The starting design is a 63-residue minibinder with three helices, set against a largely helical face of a DinB-like domain-containing protein from Dehalogenimonas.

Target sequence: MNSLKKKLLLDSFVAAPDQLESALKSIDLKIVDWKPGQGEWSVRQVVFHVVDGEANYYLRIRKAIAEPGGTVIAYDQNKWTDHFDYPGRSIEEGLRLFRLLRTSTYQLMAQLPDSAWANTVQHSERGTLTLENLLNGTESHVLEHLRQIQDNVTRFANR

Starting binder: MSIKEALIEVAIDLLGSSEFGISEDTKRAYARYIAAVLDNYSKEEKEELLEELKEEKKEKEKK

Predicted starting complex, target first:
């Protein structure tokens, strides 16, 4: 992975907790549990999906670094969201957990030699993924859900 | 088009084409997020990054 592309991806990775916090601080509490439509997630559900996704990436990234060639496991995000419905769970607690998971992973990735970025894992559904693919995946995942949070806010305002 | 705007467009194209299709709404979210990160970069860093990402995009299009 090129030096400046790596810098951009890592800077974006470590900036995500502040971005998520900023997006959530602008949200009226009465929006947090509002669902935009049937089968769609509330802001709270999106937040805890992002936290659980980060926990999965935490393990996958560590596997790619320490056990290249190893297997990483898919999870069914809908089953997790359905079983882990979090009425009363604190979004502030979720944000703190997300920040700790990401900051810890950032510290490992920031020290890696360039050759490590070609390390691979075998994903049970997506096939062979490099560490670079995993980093890109964390960025895409957070960005999609930041958009989803903002979309919920806009749809609430227009309801 | 500024260097920052060109960087955002190339970065979105590379991320979207390499992982999965991206909606227009997701592209706008990427633009905002990448723009905020790039505000801390020097002009020289942005220029060099743009050249690196353009080369990567060319390599992907050959496949």
């Amino acid at each position: 992975m090129n030096s400046l592309k790596k810098k951009l991806l890592l800077d974006s990775f470590v900036a995500a907790p502040d971005q998520l916090e900023s997006a959530l601080k602008s949200i009226d509490l009465k929006i947090v549990d509002w669902k935009p439509g049937q089968g769609e997630w509330s802001v709270r559900q999106v937040v805890f999906h992002v936290v659980d996704g980060e926990a999965n990436y935490y393990l996958r990234i560590r596997k790619a670094i320490a056990e290249p060639g190893g297997t990483v496991i898919a999870y069914d995000q809908n089953k997790w969201t359905d079983h882990f419905d979090y009425p009363g769970r604190s979004i502030e607690e979720g944000l703190r957990l997300f920040r700790l998971l990401r900051t810890s992973t950032y510290q490992l990735m920031a020290q890696l030699p360039d050759s490590a970025w070609a390390n691979t894992v075998q994903h049970s559904e997506r096939g062979t993924l490099t560490l670079e693919n995993l980093l890109n995946g964390t960025e895409s995942h957070v960005l999609e859900h930041l958009r989803q949070i903002q979309d919920n806010v806009t749809r609430f305002a227009n309801r | 088009m500024s260097i920052k705007e060109a960087l955002i467009e190339v970065a979105i194209d590379l991320l979207g084409s390499s992982e999965f299709g991206i909606s227009e709404d997701t592209k706008r979210a990427y633009a905002r997020y990448i723009a905020a990160v790039l505000d801390n970069y020097s002009k020289e860093e942005k220029e060099e990054l743009l050249e690196e990402l353009k080369e990567e995009k060319k390599e992907k299009e050959k496949k």

The binder's second helix lies along target D11, S12, Q19, L143 and R147, and its third covers target L4, K5 and L8. In the loop after the first helix, E19 forms a salt bridge with target R126 and F20 rests on target S140. All structures and outcomes here come from computed models of the complex, with nothing measured. Edits are always to the binder, and target residues are named as such.

What happens when Y30H, Y41S and E48R are made together? Y30 rests on target L143, Y41 packs against target K7 and L8 and hydrogen-bonds to target D11, and E48 touches target L4.

The candidate ranks worse, and the starting design remains the current lead. The model cannot place it reliably. Shrinking both tyrosines may remove needed packing, though the charge reversal could also contribute.

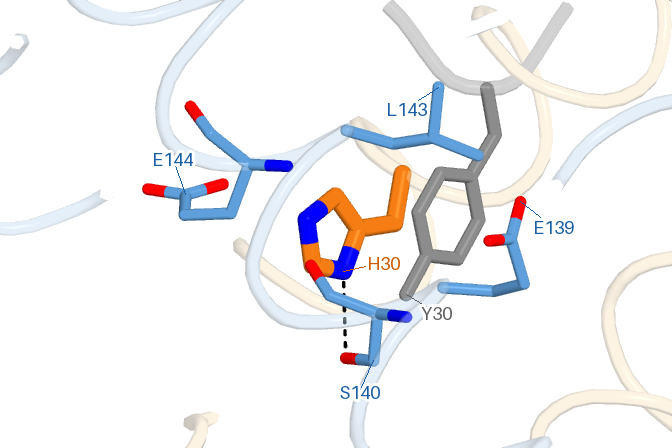
Y30H near target E139, S140, L143 and E144, with the old side chain gray, the new one orange and target residues blue. Only one of the repeated predictions is pictured each time, with dashes for its possible hydrogen bonds; the text follows the consensus of the predictions, so the two can differ.

How does L15N fare on its own? L15, in the first helix, only grazes target N136.

The modelled interaction gets stronger, and this becomes the current lead. N15 hydrogen-bonds to target S140. The binder also shifts, bringing L14 against target L9 and N136 and the backbone of S17 to target R126. An amide probably suits these polar surroundings better than leucine.

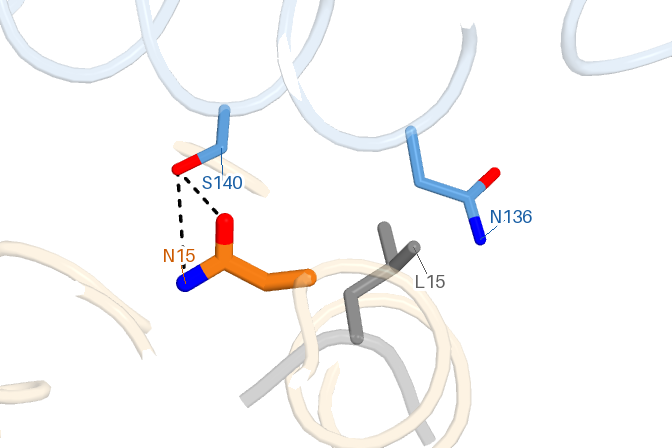
L15N beside target N136 and S140.

What about L14N, S17F and A29G? L14 and S17 make the contacts just described, and A29, in the second helix, touches target R147.

This combination underperforms in silico. In a shifted pose, F17 lies on target S140 and L143, while N14 and G29 find no lasting partner. The new ring apparently fails to make up for the lost packing and backbone hydrogen bond.

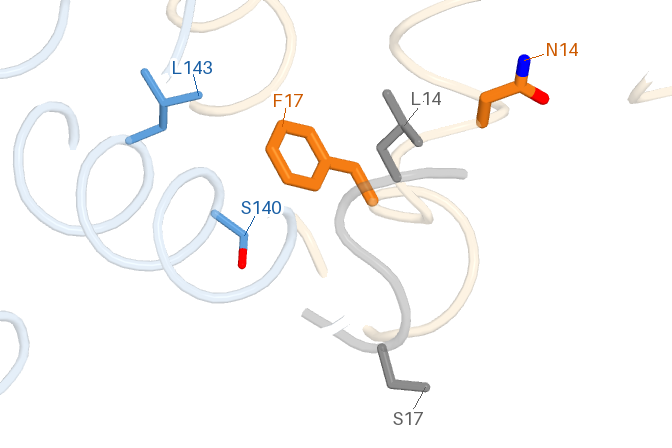
L14N and S17F near target S140 and L143, with the old binder laid onto the new pose.

What do A29I and Y33H do to the second helix? A29 touches target R147, while Y33 packs against target Q19, L143 and L146 and hydrogen-bonds to target Q150.

The candidate ranks far better and takes over as the current lead. I29 spreads across target L143, L146, R147 and Q150, and H33 hydrogen-bonds to the side chain and backbone of target S12. The pose moves, and F20 gains target R126, L129 and N133. The edits may be complementary, with isoleucine covering the hydrophobic patch as the smaller ring turns to polar partners, but neither is tested alone.

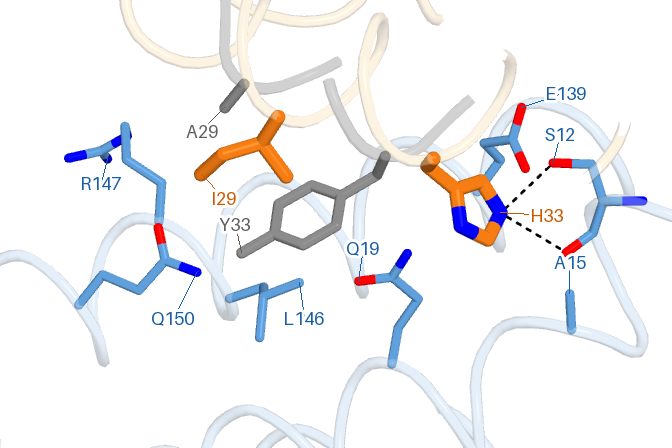
A29I and Y33H with target S12, A15, Q19, L146, R147 and Q150.

Where do F20Y, E48Y and L49G take the design? F20 lies among target R126, L129, N133, N136 and G137. In the third helix, E48 touches target L4, and L49 covers target L4 and L8.

The result ranks far worse, with no dependable placement on the target. L49G is a plausible culprit, since glycine removes a hydrophobic side chain and tends to destabilize helices, but the effects cannot be separated.

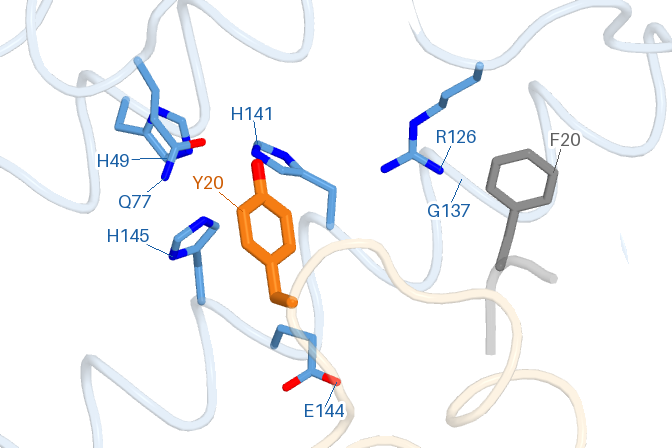
F20Y near target R126, G137 and H141, with the variant laid onto the earlier design's pose.

How does the loop respond to S17D with F20Y? S17 now has no regular partner, while F20 has its broad packing and a backbone hydrogen bond to target S140.

The modelled interaction gets weaker. D17 stays unengaged, and Y20 touches target Y57, R126 and G137 without that hydrogen bond. In this loop arrangement, the added charge seems to bring nothing to offset the loss.

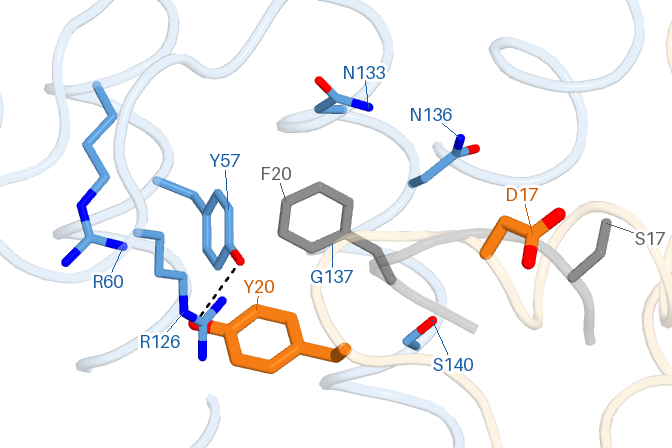
S17D and F20Y near target Y57, R126, N136, G137 and S140.

And if S17D comes with V10L and G16L? None of the three original residues holds a consistent contact with the target.

This candidate outperforms the current lead in silico and replaces it. D17 forms a salt bridge with target R126, packs on target N136 and G137, and hydrogen-bonds through its backbone to target S140. L10 stays off the interface and L16 only brushes it. F20 withdraws from target R126, and N15 now hydrogen-bonds to target K5. Replacing the flexible glycine may help position the aspartate, though credit belongs to the group.

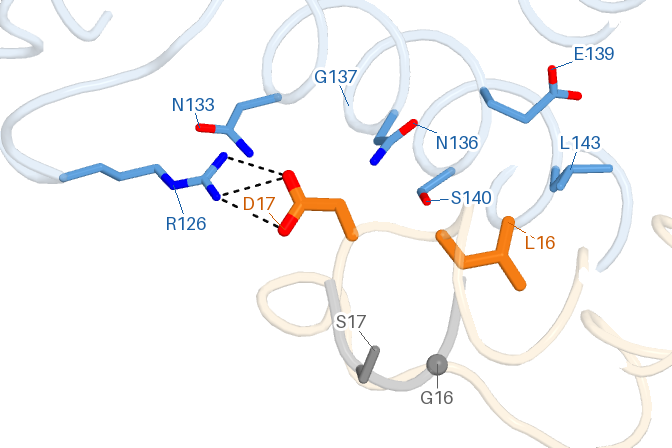
S17D and G16L near target R126, N136, G137 and S140, with the old binder laid onto the new pose.

What comes of F20Y, D25E and V37I? F20 now sits on target G137, S140 and H141, D25 on target R147, and V37 on target D11.

The ranking is about the same, so the current lead stays. Y20 adds a hydrogen bond to target Y57, E25 keeps its predecessor's contact, and I37 extends to target S12. These gains may be offset by I29 losing target L146 and Q150.

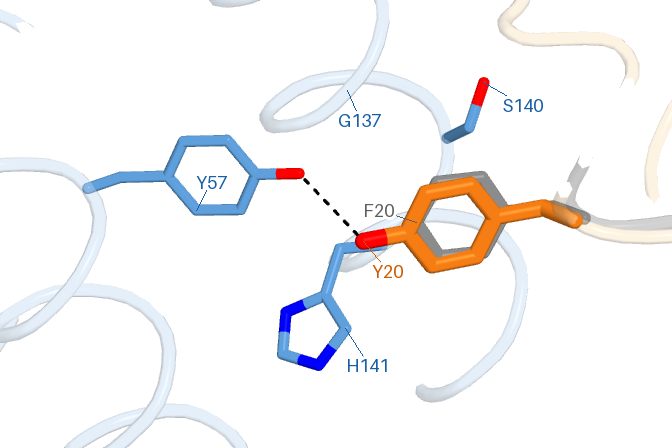
F20Y with target Y57, G137, S140 and H141.

What does L14F do at the edge of the interface? L14 now barely reaches target K5 and N136.

It ranks worse. F14 makes a backbone hydrogen bond to target N136, but the ring gains no packing and N15 loses its bond to target K5. The extra bulk may disturb its neighbor.

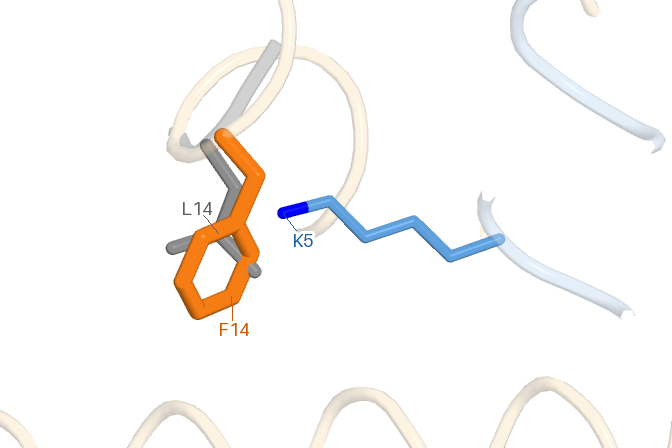
L14F beside target K5.

Do S18P and V37I change the picture? S18 is a loop residue with no steady partner, and V37 touches target D11.

The modelled interaction is essentially unchanged. P18 remains unengaged, and I37 adds target S12 while H33 and Y41 lose some contact. Proline appears tolerated here, without evident benefit.

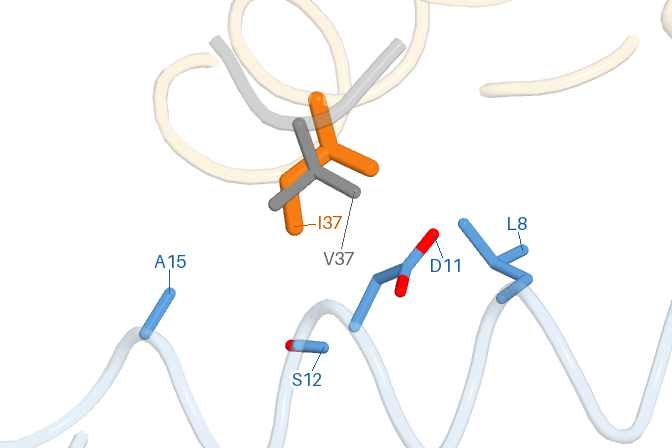
V37I among target L8, D11, S12 and A15.

What follows from D17T, V37N and Y41F? D17 holds the salt bridge to target R126, V37 touches target D11, and Y41 hydrogen-bonds to target D11 and the backbone of target K7 and L8.

The modelled interaction gets much weaker. T17 loses hold of the target, N37 still touches target D11, and F41 packs on target L4, K7 and L8 but has no hydroxyl for hydrogen bonding. Removing polar anchors at both ends of the second helix probably explains the drop.

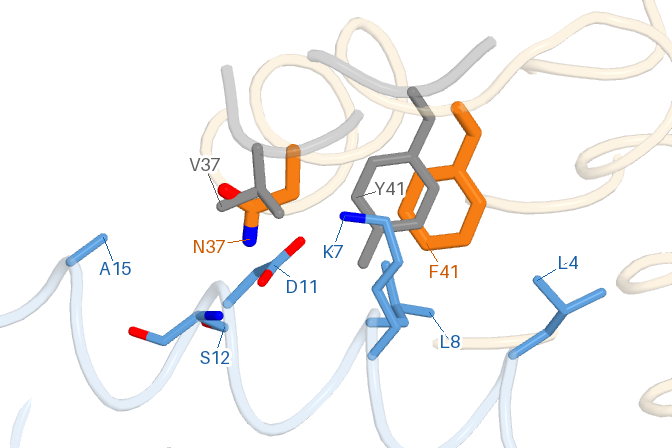
Y41F and V37N near target L4, K7, L8, D11 and S12.

How do F20Y, V37I and E48I work together? F20 lies on target G137, S140 and H141, V37 on target D11, and E48 on target L4.

They rank about level with the current lead. Y20 bonds to target Y57, I37 reaches target S12, and I48 still touches target L4. A hydrophobic residue at 48 finds no new partner, which may be why it offers no visible advantage.

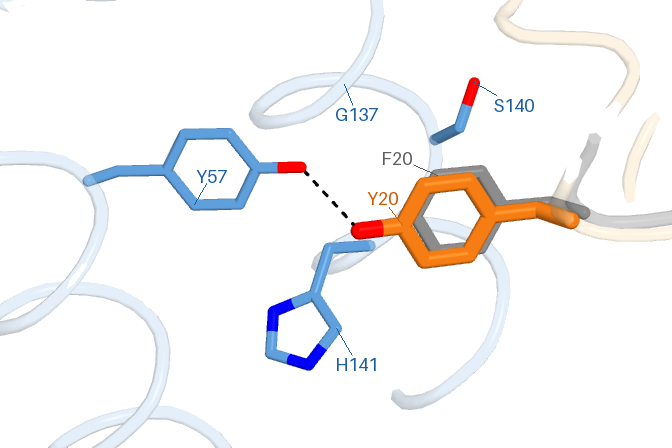
F20Y alongside target Y57, G137, S140 and H141.

What about L14M, D17N and L49E? L14 is marginal to the interface, D17 pairs with target R126, and L49 packs on target L4, K5 and L8.

The candidate underperforms badly in silico, and its position on the target is uncertain. Asparagine lacks the charge for a salt bridge, and glutamate puts a charge against the target's leucines. Either could be responsible, and methionine is not ruled out.

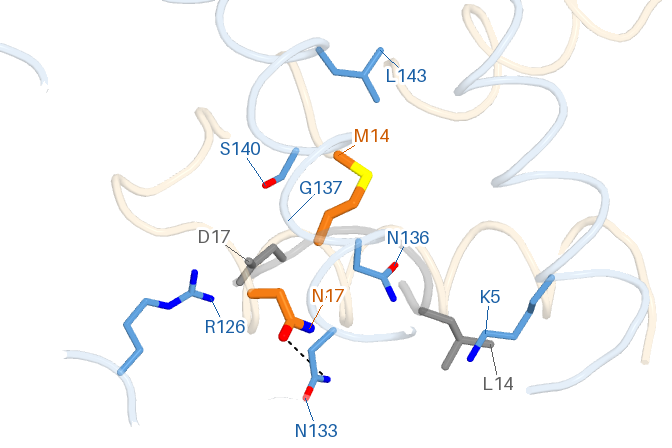
D17N and L14M near target K5, R126, N136 and S140.

What does F20Y do by itself? It adds a hydroxyl to the ring resting on target G137, S140 and H141.

The ranking hardly moves. Y20 keeps that packing and hydrogen-bonds to target Y57. The new bond may only repay the cost of taking the hydroxyl out of water.

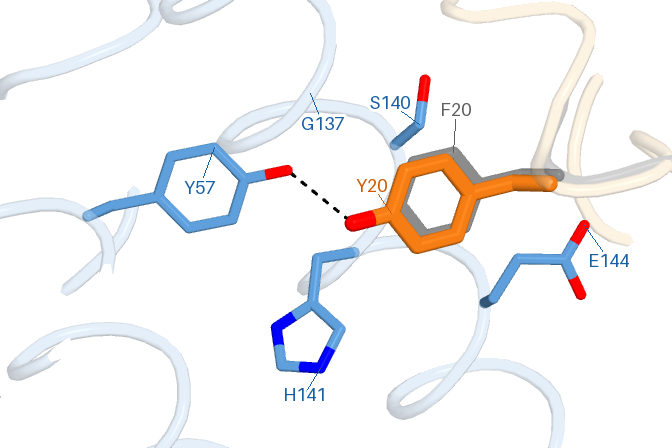
F20Y with target Y57, G137, S140, H141 and E144.

Is it any different with V37I joining F20Y? F20 has the same seat, and V37 touches target D11.

The pair performs much like the current lead in silico. Y20 reaches target Y57 and I37 reaches target S12, but H33 and Y41 each give up a hydrogen bond to the target backbone. The larger residue at 37 seems to trade contacts with its neighbors.

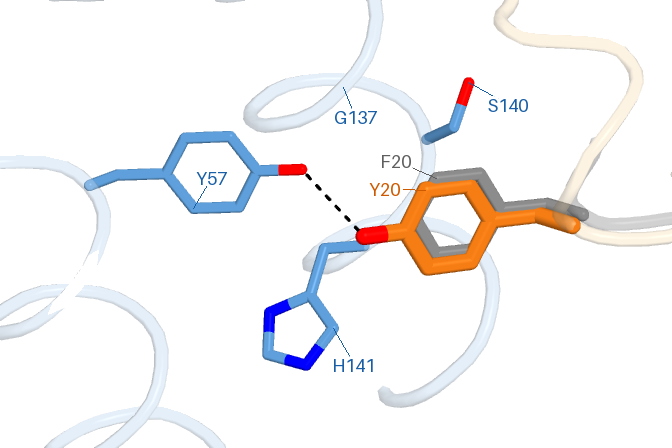
F20Y near target Y57, G137, S140 and H141.

Does L7I matter? L7 sits in the first helix with no consistent target contact.

The modelled interaction holds steady. I7 is just as uninvolved, as one might expect from a conservative swap away from the interface.

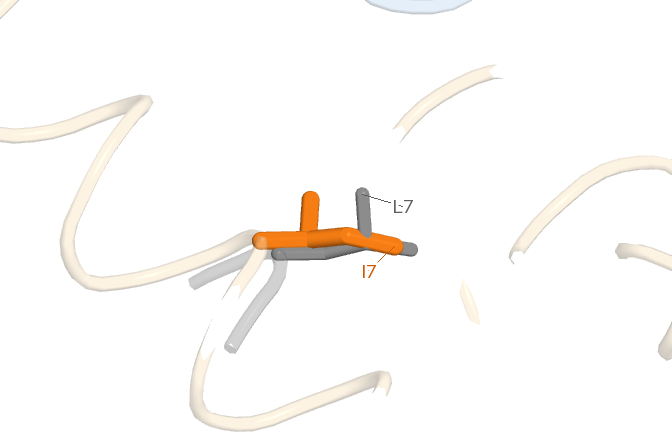
L7I, with no target residue close enough to be drawn.

What is the effect of D25E alone? D25 lies against target R147.

It ranks about the same. E25 packs on that arginine without forming a salt bridge, so the extra length seems to add little.

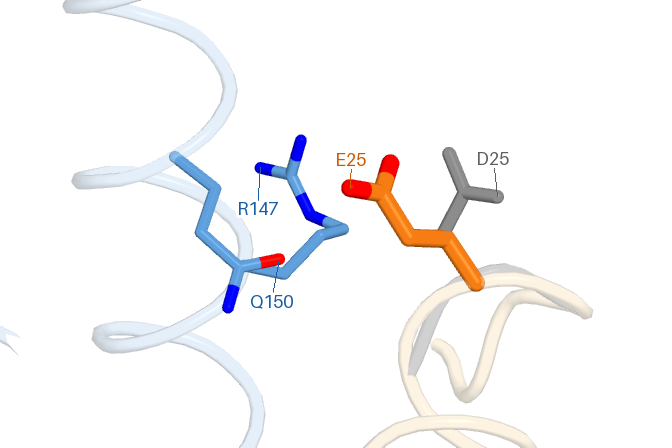
D25E beside target R147 and Q150.

How does F20Y fare with T26V? F20 rests on target G137, S140 and H141, while T26 packs on target L143 and hydrogen-bonds to target E144.

Little changes in the ranking. Y20 again bonds to target Y57, and V26 gives up the hydrogen bond while packing on target L143 and R147. Threonine's hydroxyl therefore looks dispensable in this pairing.

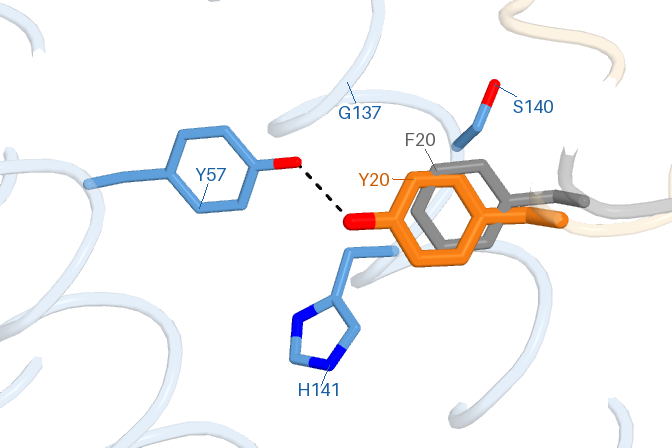
F20Y among target Y57, G137, S140 and H141.

What happens with N15R and I22W? N15 hydrogen-bonds to target K5 and touches target L9, while I22, in the loop, just skims target S140.

The candidate ranks worse. R15 forms a salt bridge with target E139 and W22 packs on target L143, but D17 loses target R126, N136 and G137. The bulkier residues probably displace the loop, costing more than they add.

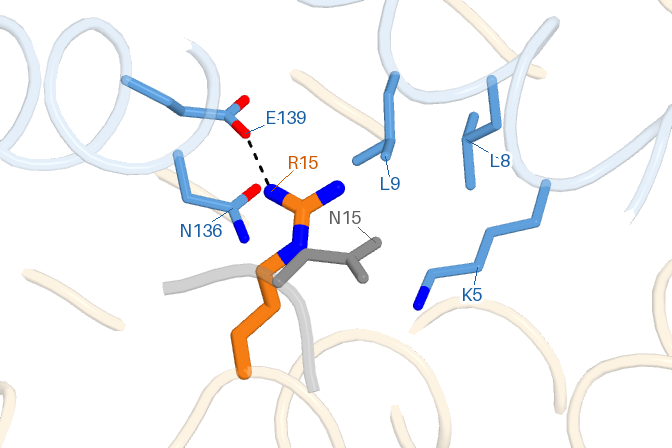
N15R near target K5, L8, L9, N136 and E139.

The best design overall carries V10L, L15N, G16L, S17D, A29I and Y33H. It ranks far better than the start, and its predicted interface is confident.

Final binder: MSIKEALIELAIDLNLDSEFGISEDTKRIYARHIAAVLDNYSKEEKEELLEELKEEKKEKEKK

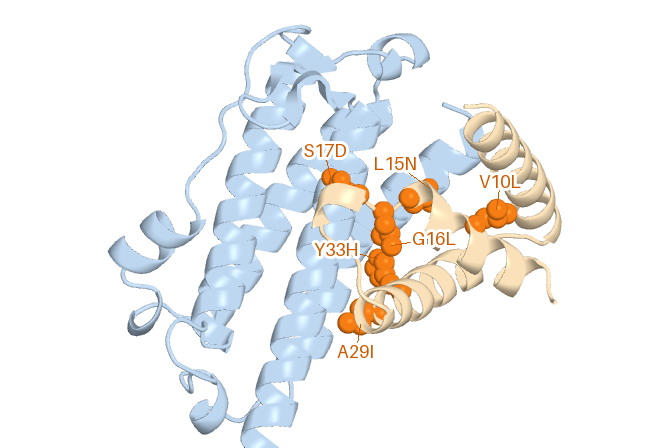
The whole final complex, with the target pale blue, the binder pale orange and side chains that differ from the start as orange spheres.

For this target, the predictions favor a branched hydrophobic residue at binder position 29, over target L143 and L146, together with histidine at 33 to bond with target S12 and Q19. They favor asparagine over leucine at 15, and aspartate at 17 in a loop that presents it to target R126. They also support keeping an aromatic ring at 20, tyrosine at 41 for target K7, L8 and D11, and leucine at 49 for target L4 and L8, although the evidence for 41 and 49 comes from combined edits.

There is modelled room for tyrosine at 20 in the final loop, glutamate at 25, valine at 26 and isoleucine at 37, with no clear gain. The predictions argue against phenylalanine at 14, removing the charge at 17 or the hydroxyl at 41, placing glycine or glutamate at 49, and adding bulk around the loop that pulls D17 away from target R126.